# Designing a minibinder against a Cytophagales 3-keto-disaccharide hydrolase domain

The target was a 3-keto-disaccharide hydrolase domain-containing protein from Cytophagales, of which this sequence may represent one domain: MKSLVTLFLIYLFACQASAQTVRPDLHSPDIWNVTNRKTEIITESGKKVLRVNEAVNDGLVTLKDHSFVNGTIEFDVKGRNVLQKSFVGVAFHVQDAKHYEVVYFRPFNFMNPDTARRLRAVQYVSMPDYPWEKLRADTPGKYEKRVNPVPDAEDWFHAKIIVNGKSVKVFVNNATDPCLEVERLGTLASGNIALWTGNSSNGSFANLEITPARE

The starting design was a helical minibinder of 71 residues: LEHLSDDALEEELKGYVAQAKKRFKDSVDPDEIISNFRGFSSDKKRYVVRTFRAFGEDDLLQNVGMVRRLA

Folding the sequences together gives this model.
């Protein structure tokens, strides 16, 4: 009995340490918990798309029954070039609708003629204690950067977020260098993953992949 | 900003909310935002007005969102 339990626990740890990529199906409503949004299943040029509507306050499309610790989150996302109405990204270590860390983009700033706005195109926050306005006031330029290479604000782009302990690195369109690299402000080691849209924002998502880090 | 009364802070907020309503229409409910602000401590009211002053017109809709979040 004890040796069987020991072998089972070792097997479970080995399986959990595997860098096996999962590709949650955006068109399977049963695996998603939707908070403060409505979603629409769309096929766009053969791509399985989940469109998230615009609503007041932040919204989450949370993957059920998946605990994320460290690893890589990749997705395709499309916003719009409408000032302050296209905050789109992914939340991780989600505890509930008010407690999570998020990396999000501001497509309306990608090619903005104002240099100051272009420097505010990708953002890390840890909710609720470290929102964008506090981070900008206390540590200007530390938790938000321009996106490089710069995508078209009205087109799909690929995002990759690598979470490793205290480190968060963000890459766009398979760049070799991150456009954002920060130390996490969140204190929790695990939680759910969710597609995220900000206040008064809509967005479209595709091709979500989650690769847990090896232990 | 520490010297401003709660009434002075509210009058300044009303100005920002009016601008936000003009620009963003149905994304802004002025009565809701003002009502939320009135319920804040004086320190939270100063934090809100400081944020509107600092990040102004460029982030006006998200500053309104901040007031709602803090409620």

The site combined a helical stretch of the target, carrying W132, E133, R136 and A137, with loops around V56, Q84, K85 and N199. The binder met it mainly through helix 4, helped by helix 3 and two loops.

All structures and outcomes here were computed by structure prediction, and none was measured. Each candidate was made from, and compared with, the best design up to that point, called the reference.

## Candidate 1: T51K

T51K, in binder helix 3, was predicted to bind far more weakly. Threonine had rested against target E133, but with lysine the binder could not be placed reliably. Although lysine might have paired with E133, its charge may have been unwelcome so near target K134. The starting design remained the reference.

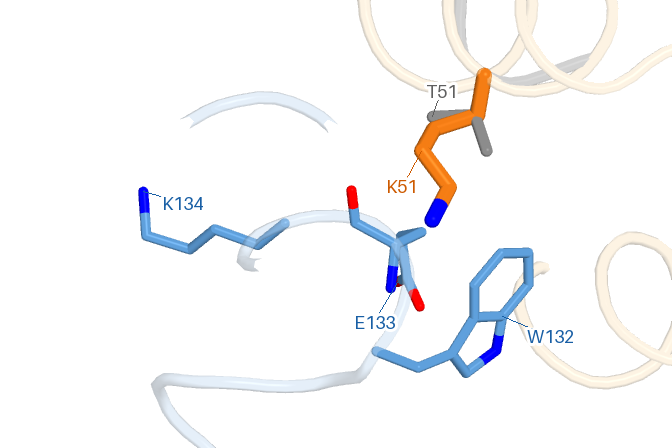
T51K overlaid on the earlier pose near target W132, E133 and K134, with the old side chain gray, the new one orange and target residues blue. The close-ups each come from a single predicted structure, whose polar contacts are dashed; only those that persist from model to model count as bonds in the text.

## Candidate 2: N36L

Replacing N36 in binder helix 2 with leucine was expected to hurt badly, and the change was dropped. The asparagine had made no consistent contact with the target, yet the candidate had no dependable binding position. The contacts did not explain this.

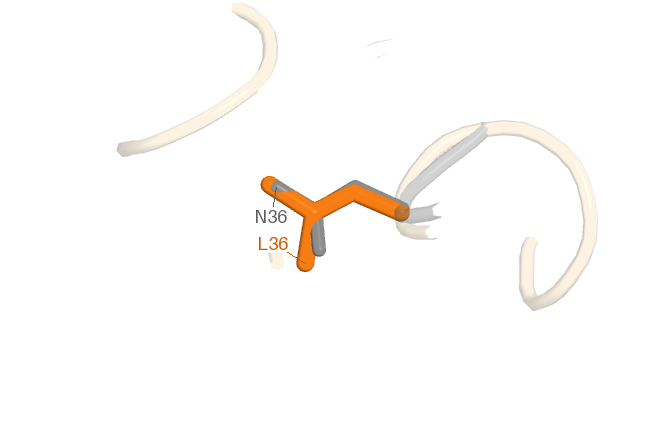
N36L overlaid on the earlier pose, with no target residue close enough to draw.

## Candidate 3: Q62F

Much weaker binding was predicted for Q62F, in binder helix 4. Glutamine had hydrogen-bonded to the backbone of target Q84 and N199 while lying against F87 and W132. Phenylalanine is bulkier and lacks the amide, which may be why no convincing complex emerged. Q62 stayed.

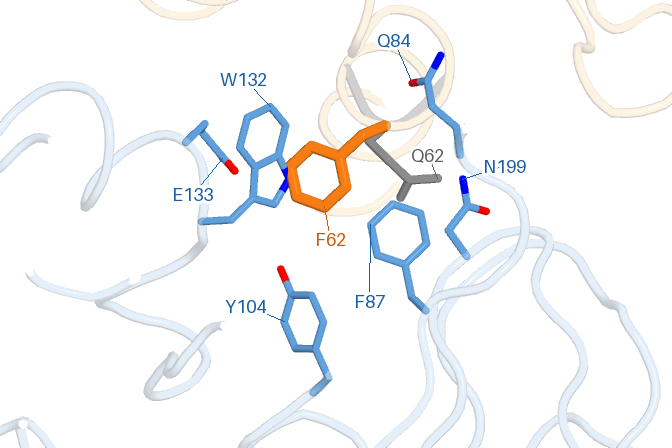
Q62F overlaid on the earlier pose among target Q84, F87, Y104, W132, E133 and N199.

## Candidate 4: S27D

With S27D, in a binder loop, the design was predicted to bind more tightly. Serine's hydrogen bond to target K85 became a salt bridge. That attraction apparently outweighed the like charge of nearby target E54, and the loss of binder D58's backbone bond to Q84 and binder L61's contact with S200. This candidate became the reference.

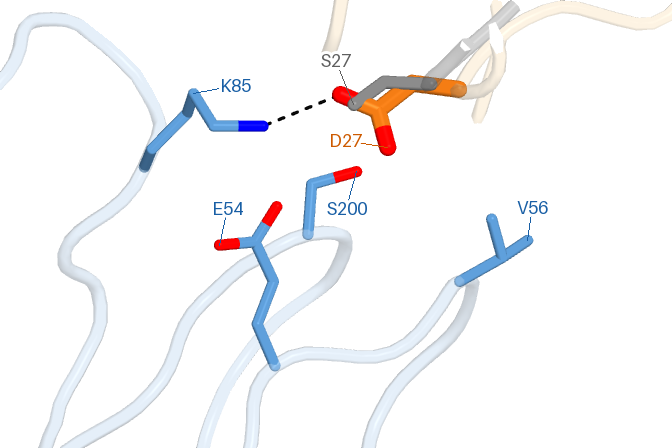
S27D with target E54, V56, K85 and S200.

## Candidate 5: Q62I

Q62I was expected to hurt severely and was discarded. Glutamine's hydrogen bonds and aromatic contacts gave way to an uncertain binding position. Isoleucine is smaller than phenylalanine but also nonpolar, suggesting that the missing amide, more than bulk, lay behind both results.

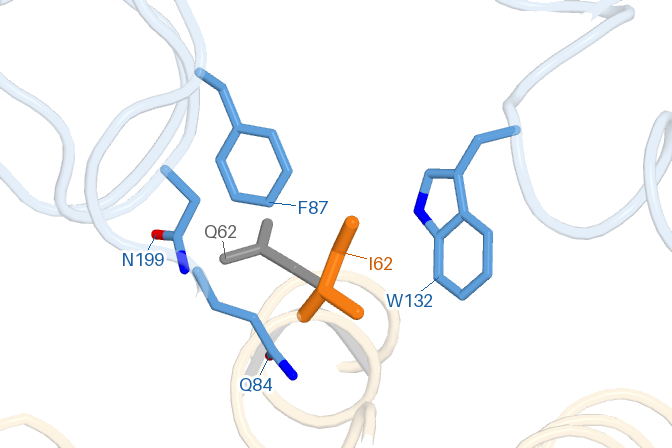
Q62I with target Q84, F87, W132 and N199.

## Candidate 6: T51K

On the reference containing D27, T51K was again predicted to bind far more weakly. Where threonine had touched target E133, lysine left the complex poorly defined. The distant salt bridge evidently did not compensate, and T51 was retained.

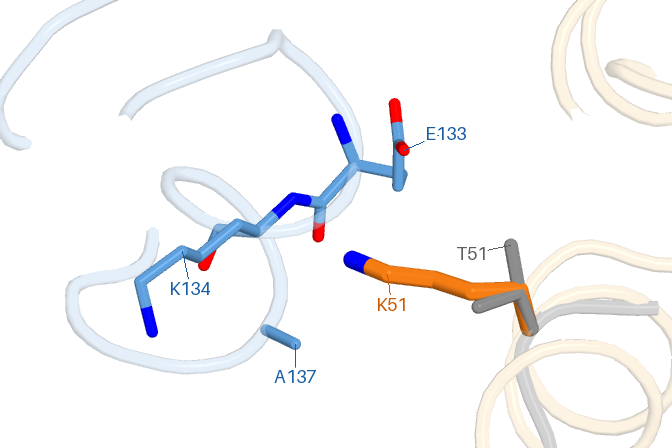
T51K overlaid on the earlier pose near target E133, K134 and A137.

## Candidate 7: R69N

Predicted binding became much weaker with R69N, in binder helix 4. Arginine had stretched along target M127 and P131 and formed a salt bridge with E133. Short, neutral asparagine probably could do neither, and no reliable placement was found. R69 was kept.

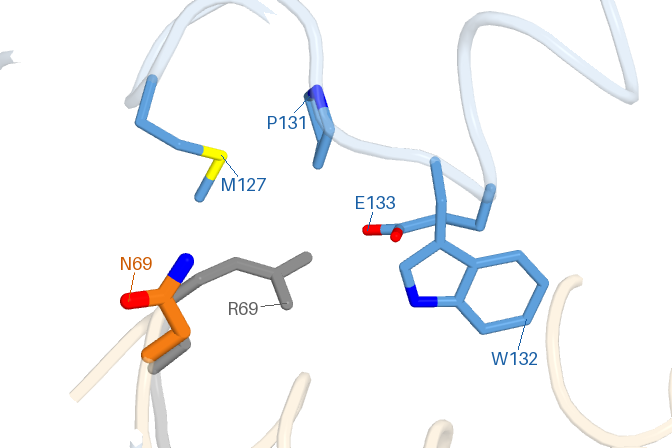
R69N with target M127, P131, W132 and E133.

## Candidate 8: L61M

L61M, in binder helix 4, was expected to hurt greatly and was set aside. Leucine had nestled against target Q84 and hydrogen-bonded to it through its own backbone. Methionine is also hydrophobic, yet the binding position became uncertain, hinting that leucine's branched shape mattered.

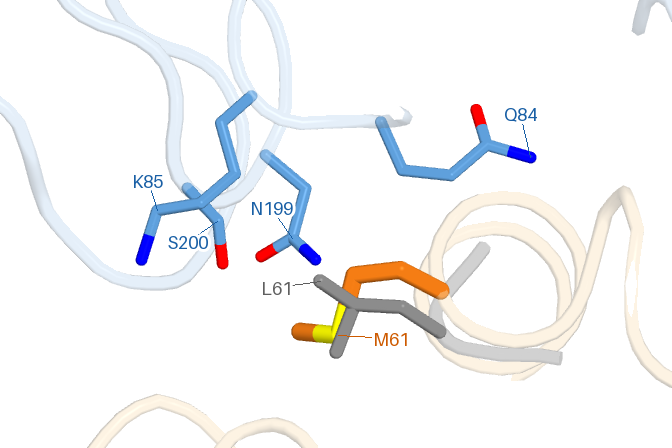
L61M with target Q84, K85, N199 and S200.

## Candidate 9: M66H

The M66H candidate, also altered in helix 4, was predicted to bind far more weakly and was dropped. Methionine had lain against target E133, whereas histidine yielded no trustworthy complex. A rigid, polar ring may have fitted that surface less well than a flexible, nonpolar chain.

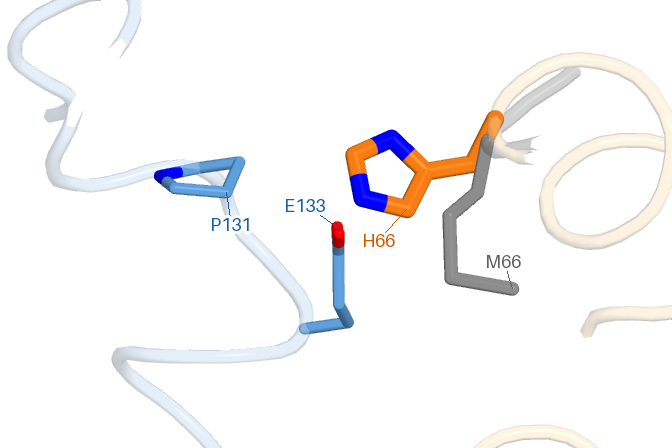
M66H overlaid on the earlier pose beside target P131 and E133.

## Candidate 10: L61Y

For L61Y, the prediction was much weaker binding. With tyrosine replacing the leucine beside target Q84, the binder had no well-defined position. Together with the methionine result, this suggested a spot that suited compact leucine better than longer side chains. The reference was unchanged.

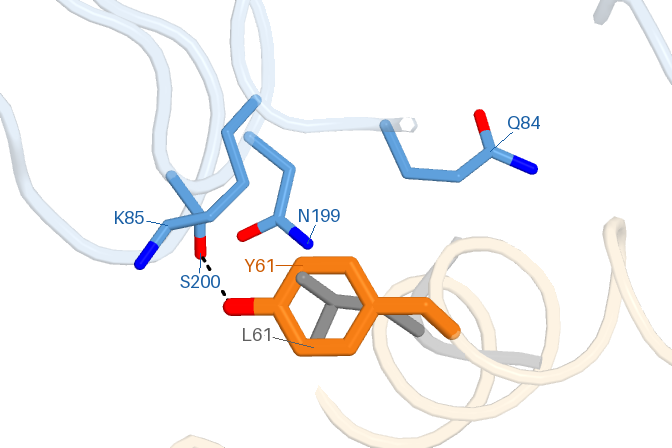
L61Y with target Q84, K85, N199 and S200.

## Candidate 11: E10M and N63L

Together, E10M in binder helix 1 and N63L in helix 4 were expected to help. Position 10 had no consistent target contact before or after. At position 63, asparagine had only grazed target W132, while leucine settled against it, a natural pairing of nonpolar surfaces.

Elsewhere, binder F24 reached Q84, and binder D58 met L83 and regained its backbone bond to Q84. Binder Y47 lost its hold on E133, and F55 left A137. The leucine offered a plausible explanation, but neither change was tested alone. Both entered the reference.

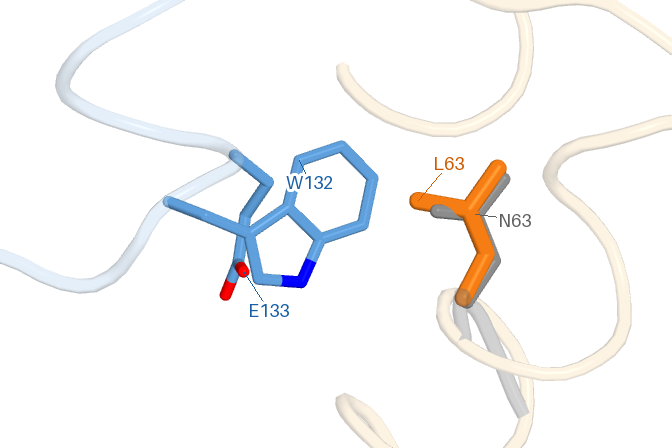
N63L with target W132 and E133.

## Candidate 12: D26K

D26K, in a binder loop, was predicted to bind about as tightly as the reference. Aspartate had made no lasting target contact, and lysine brought a like charge near target K85. Any repulsion appeared small, perhaps because both side chains could move. The change was not adopted.

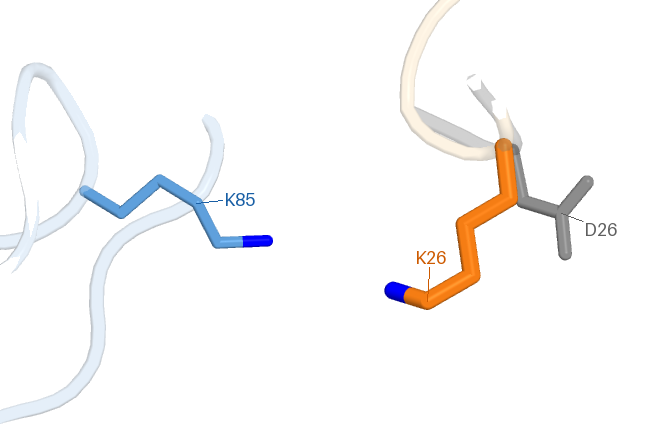
D26K with target K85.

## Candidate 13: R68K

The conservative change R68K, in binder helix 4, was expected to hurt. Arginine had leaned on target V56 and N57 and hydrogen-bonded to N57 and N199, while lysine kept only the V56 contact. Since the charge was preserved, arginine's broad guanidinium group probably made the difference. R68 remained.

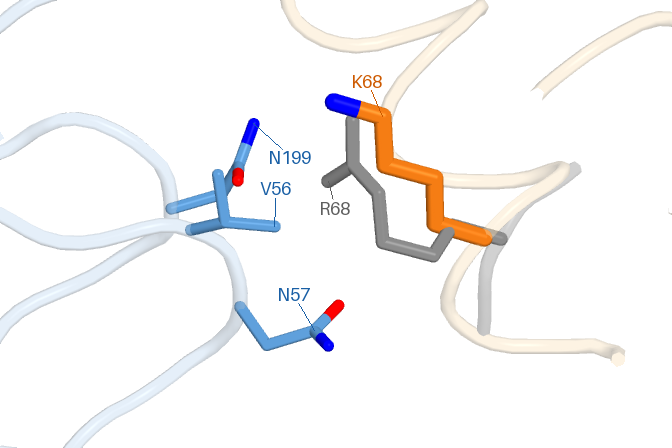
R68K with target V56, N57 and N199.

## Candidate 14: D58H

D58H, in binder helix 4, was expected neither to help nor to hurt appreciably. Aspartate had touched target L83 and made a backbone bond to Q84. Histidine instead hydrogen-bonded to D114, lay against R117 and made a backbone bond to it.

Binder L60 and L61 gained backbone bonds to Q84, and F55 traded E133 for A137, but F24 left Q84 and D59 lost a salt bridge with R117. Gains and losses seemed to cancel, and the reference kept D58.

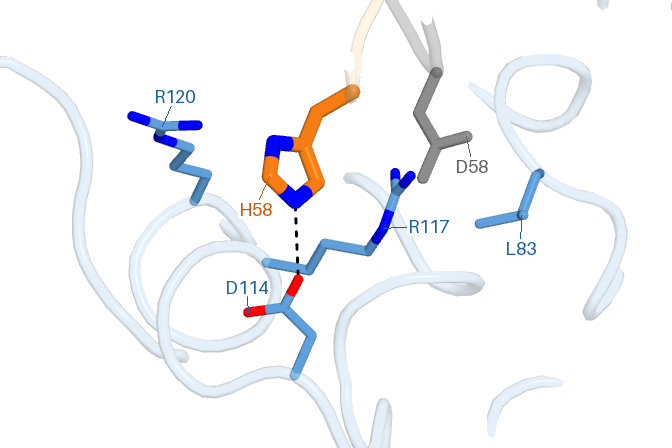
D58H with target L83, D114, R117 and R120.

## Candidate 15: D27N and L63F

The candidate combining D27N and L63F was predicted to bind far more weakly. Binder N27 hydrogen-bonded to target E54 and K85, removing the like-charge pairing but also the salt bridge. F63 still touched target W132, as leucine had.

Binder D58 gained contact with R117, but F55 no longer lay against W132, nor Q62 against N199. The lost charge, crowding by the larger ring, or both could have been responsible. Neither change was kept.

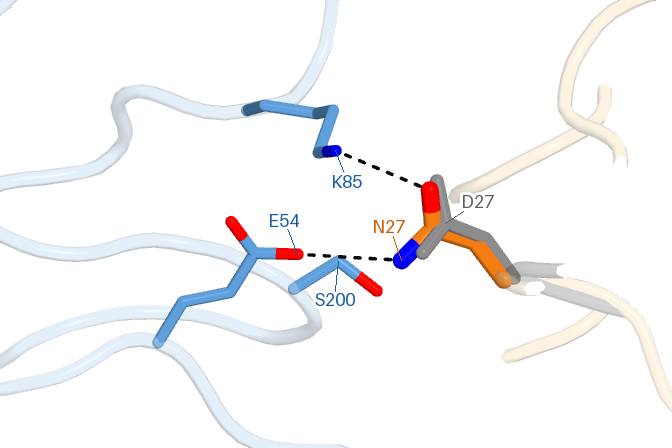
D27N with target E54, K85 and S200.

## Candidate 16: T51M

Tighter binding was predicted for T51M, in binder helix 3. Methionine kept threonine's contact with target E133 and extended to A137. Binder F55 also returned to A137, and binder R50 formed a salt bridge with target D138. As methionine and lysine are similar in length, lysine's earlier results probably reflected its charge more than its size. This candidate became the reference.

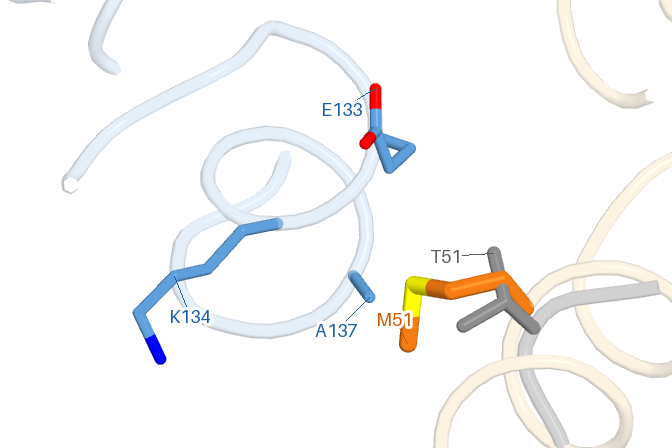
T51M with target E133, K134 and A137.

## The resulting design

The best design overall carried E10M, S27D, T51M and N63L. It was predicted to bind far more tightly than the starting design, with a confidently modelled interface.

Final sequence: LEHLSDDALMEELKGYVAQAKKRFKDDVDPDEIISNFRGFSSDKKRYVVRMFRAFGEDDLLQLVGMVRRLA

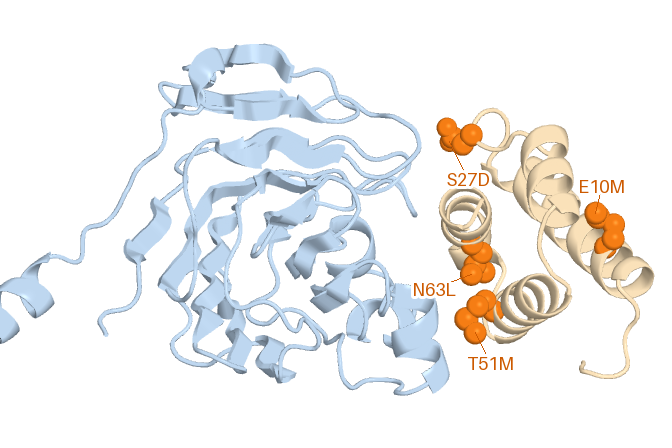
The whole final complex, with the target pale blue, the binder pale orange and side chains that differ from the start as orange spheres.

## What this target wants from a binder

The predictions favored an interface built on binder helix 4. Position 62 called for glutamine, bonding to target Q84 and N199 beside F87 and W132. Arginine suited position 68, against V56, N57 and N199, and position 69, reaching past M127 and P131 to E133. Leucine was preferred at 61, beside Q84 and K85, and methionine at 66, over E133.

Around the target helix, the predictions favored nonpolar cover: methionine at binder position 51 and, with less direct evidence, leucine at 63. Binder F55 also covered this surface but was never varied. Complementary charges flanked it, with binder D27 meeting target K85, D59 meeting R117 and R136, and R50 meeting D138. Of these binder positions, only 27 was tested. Positions 26 and 58 each tolerated the alternative tried.

The predictions argued against lysine at 51, nonpolar replacements at 62, longer side chains at 61, histidine at 66, shorter replacements for R68 or R69, and D27N combined with L63F. They also disfavored leucine at 36, showing that a position away from the interface was not necessarily free to change.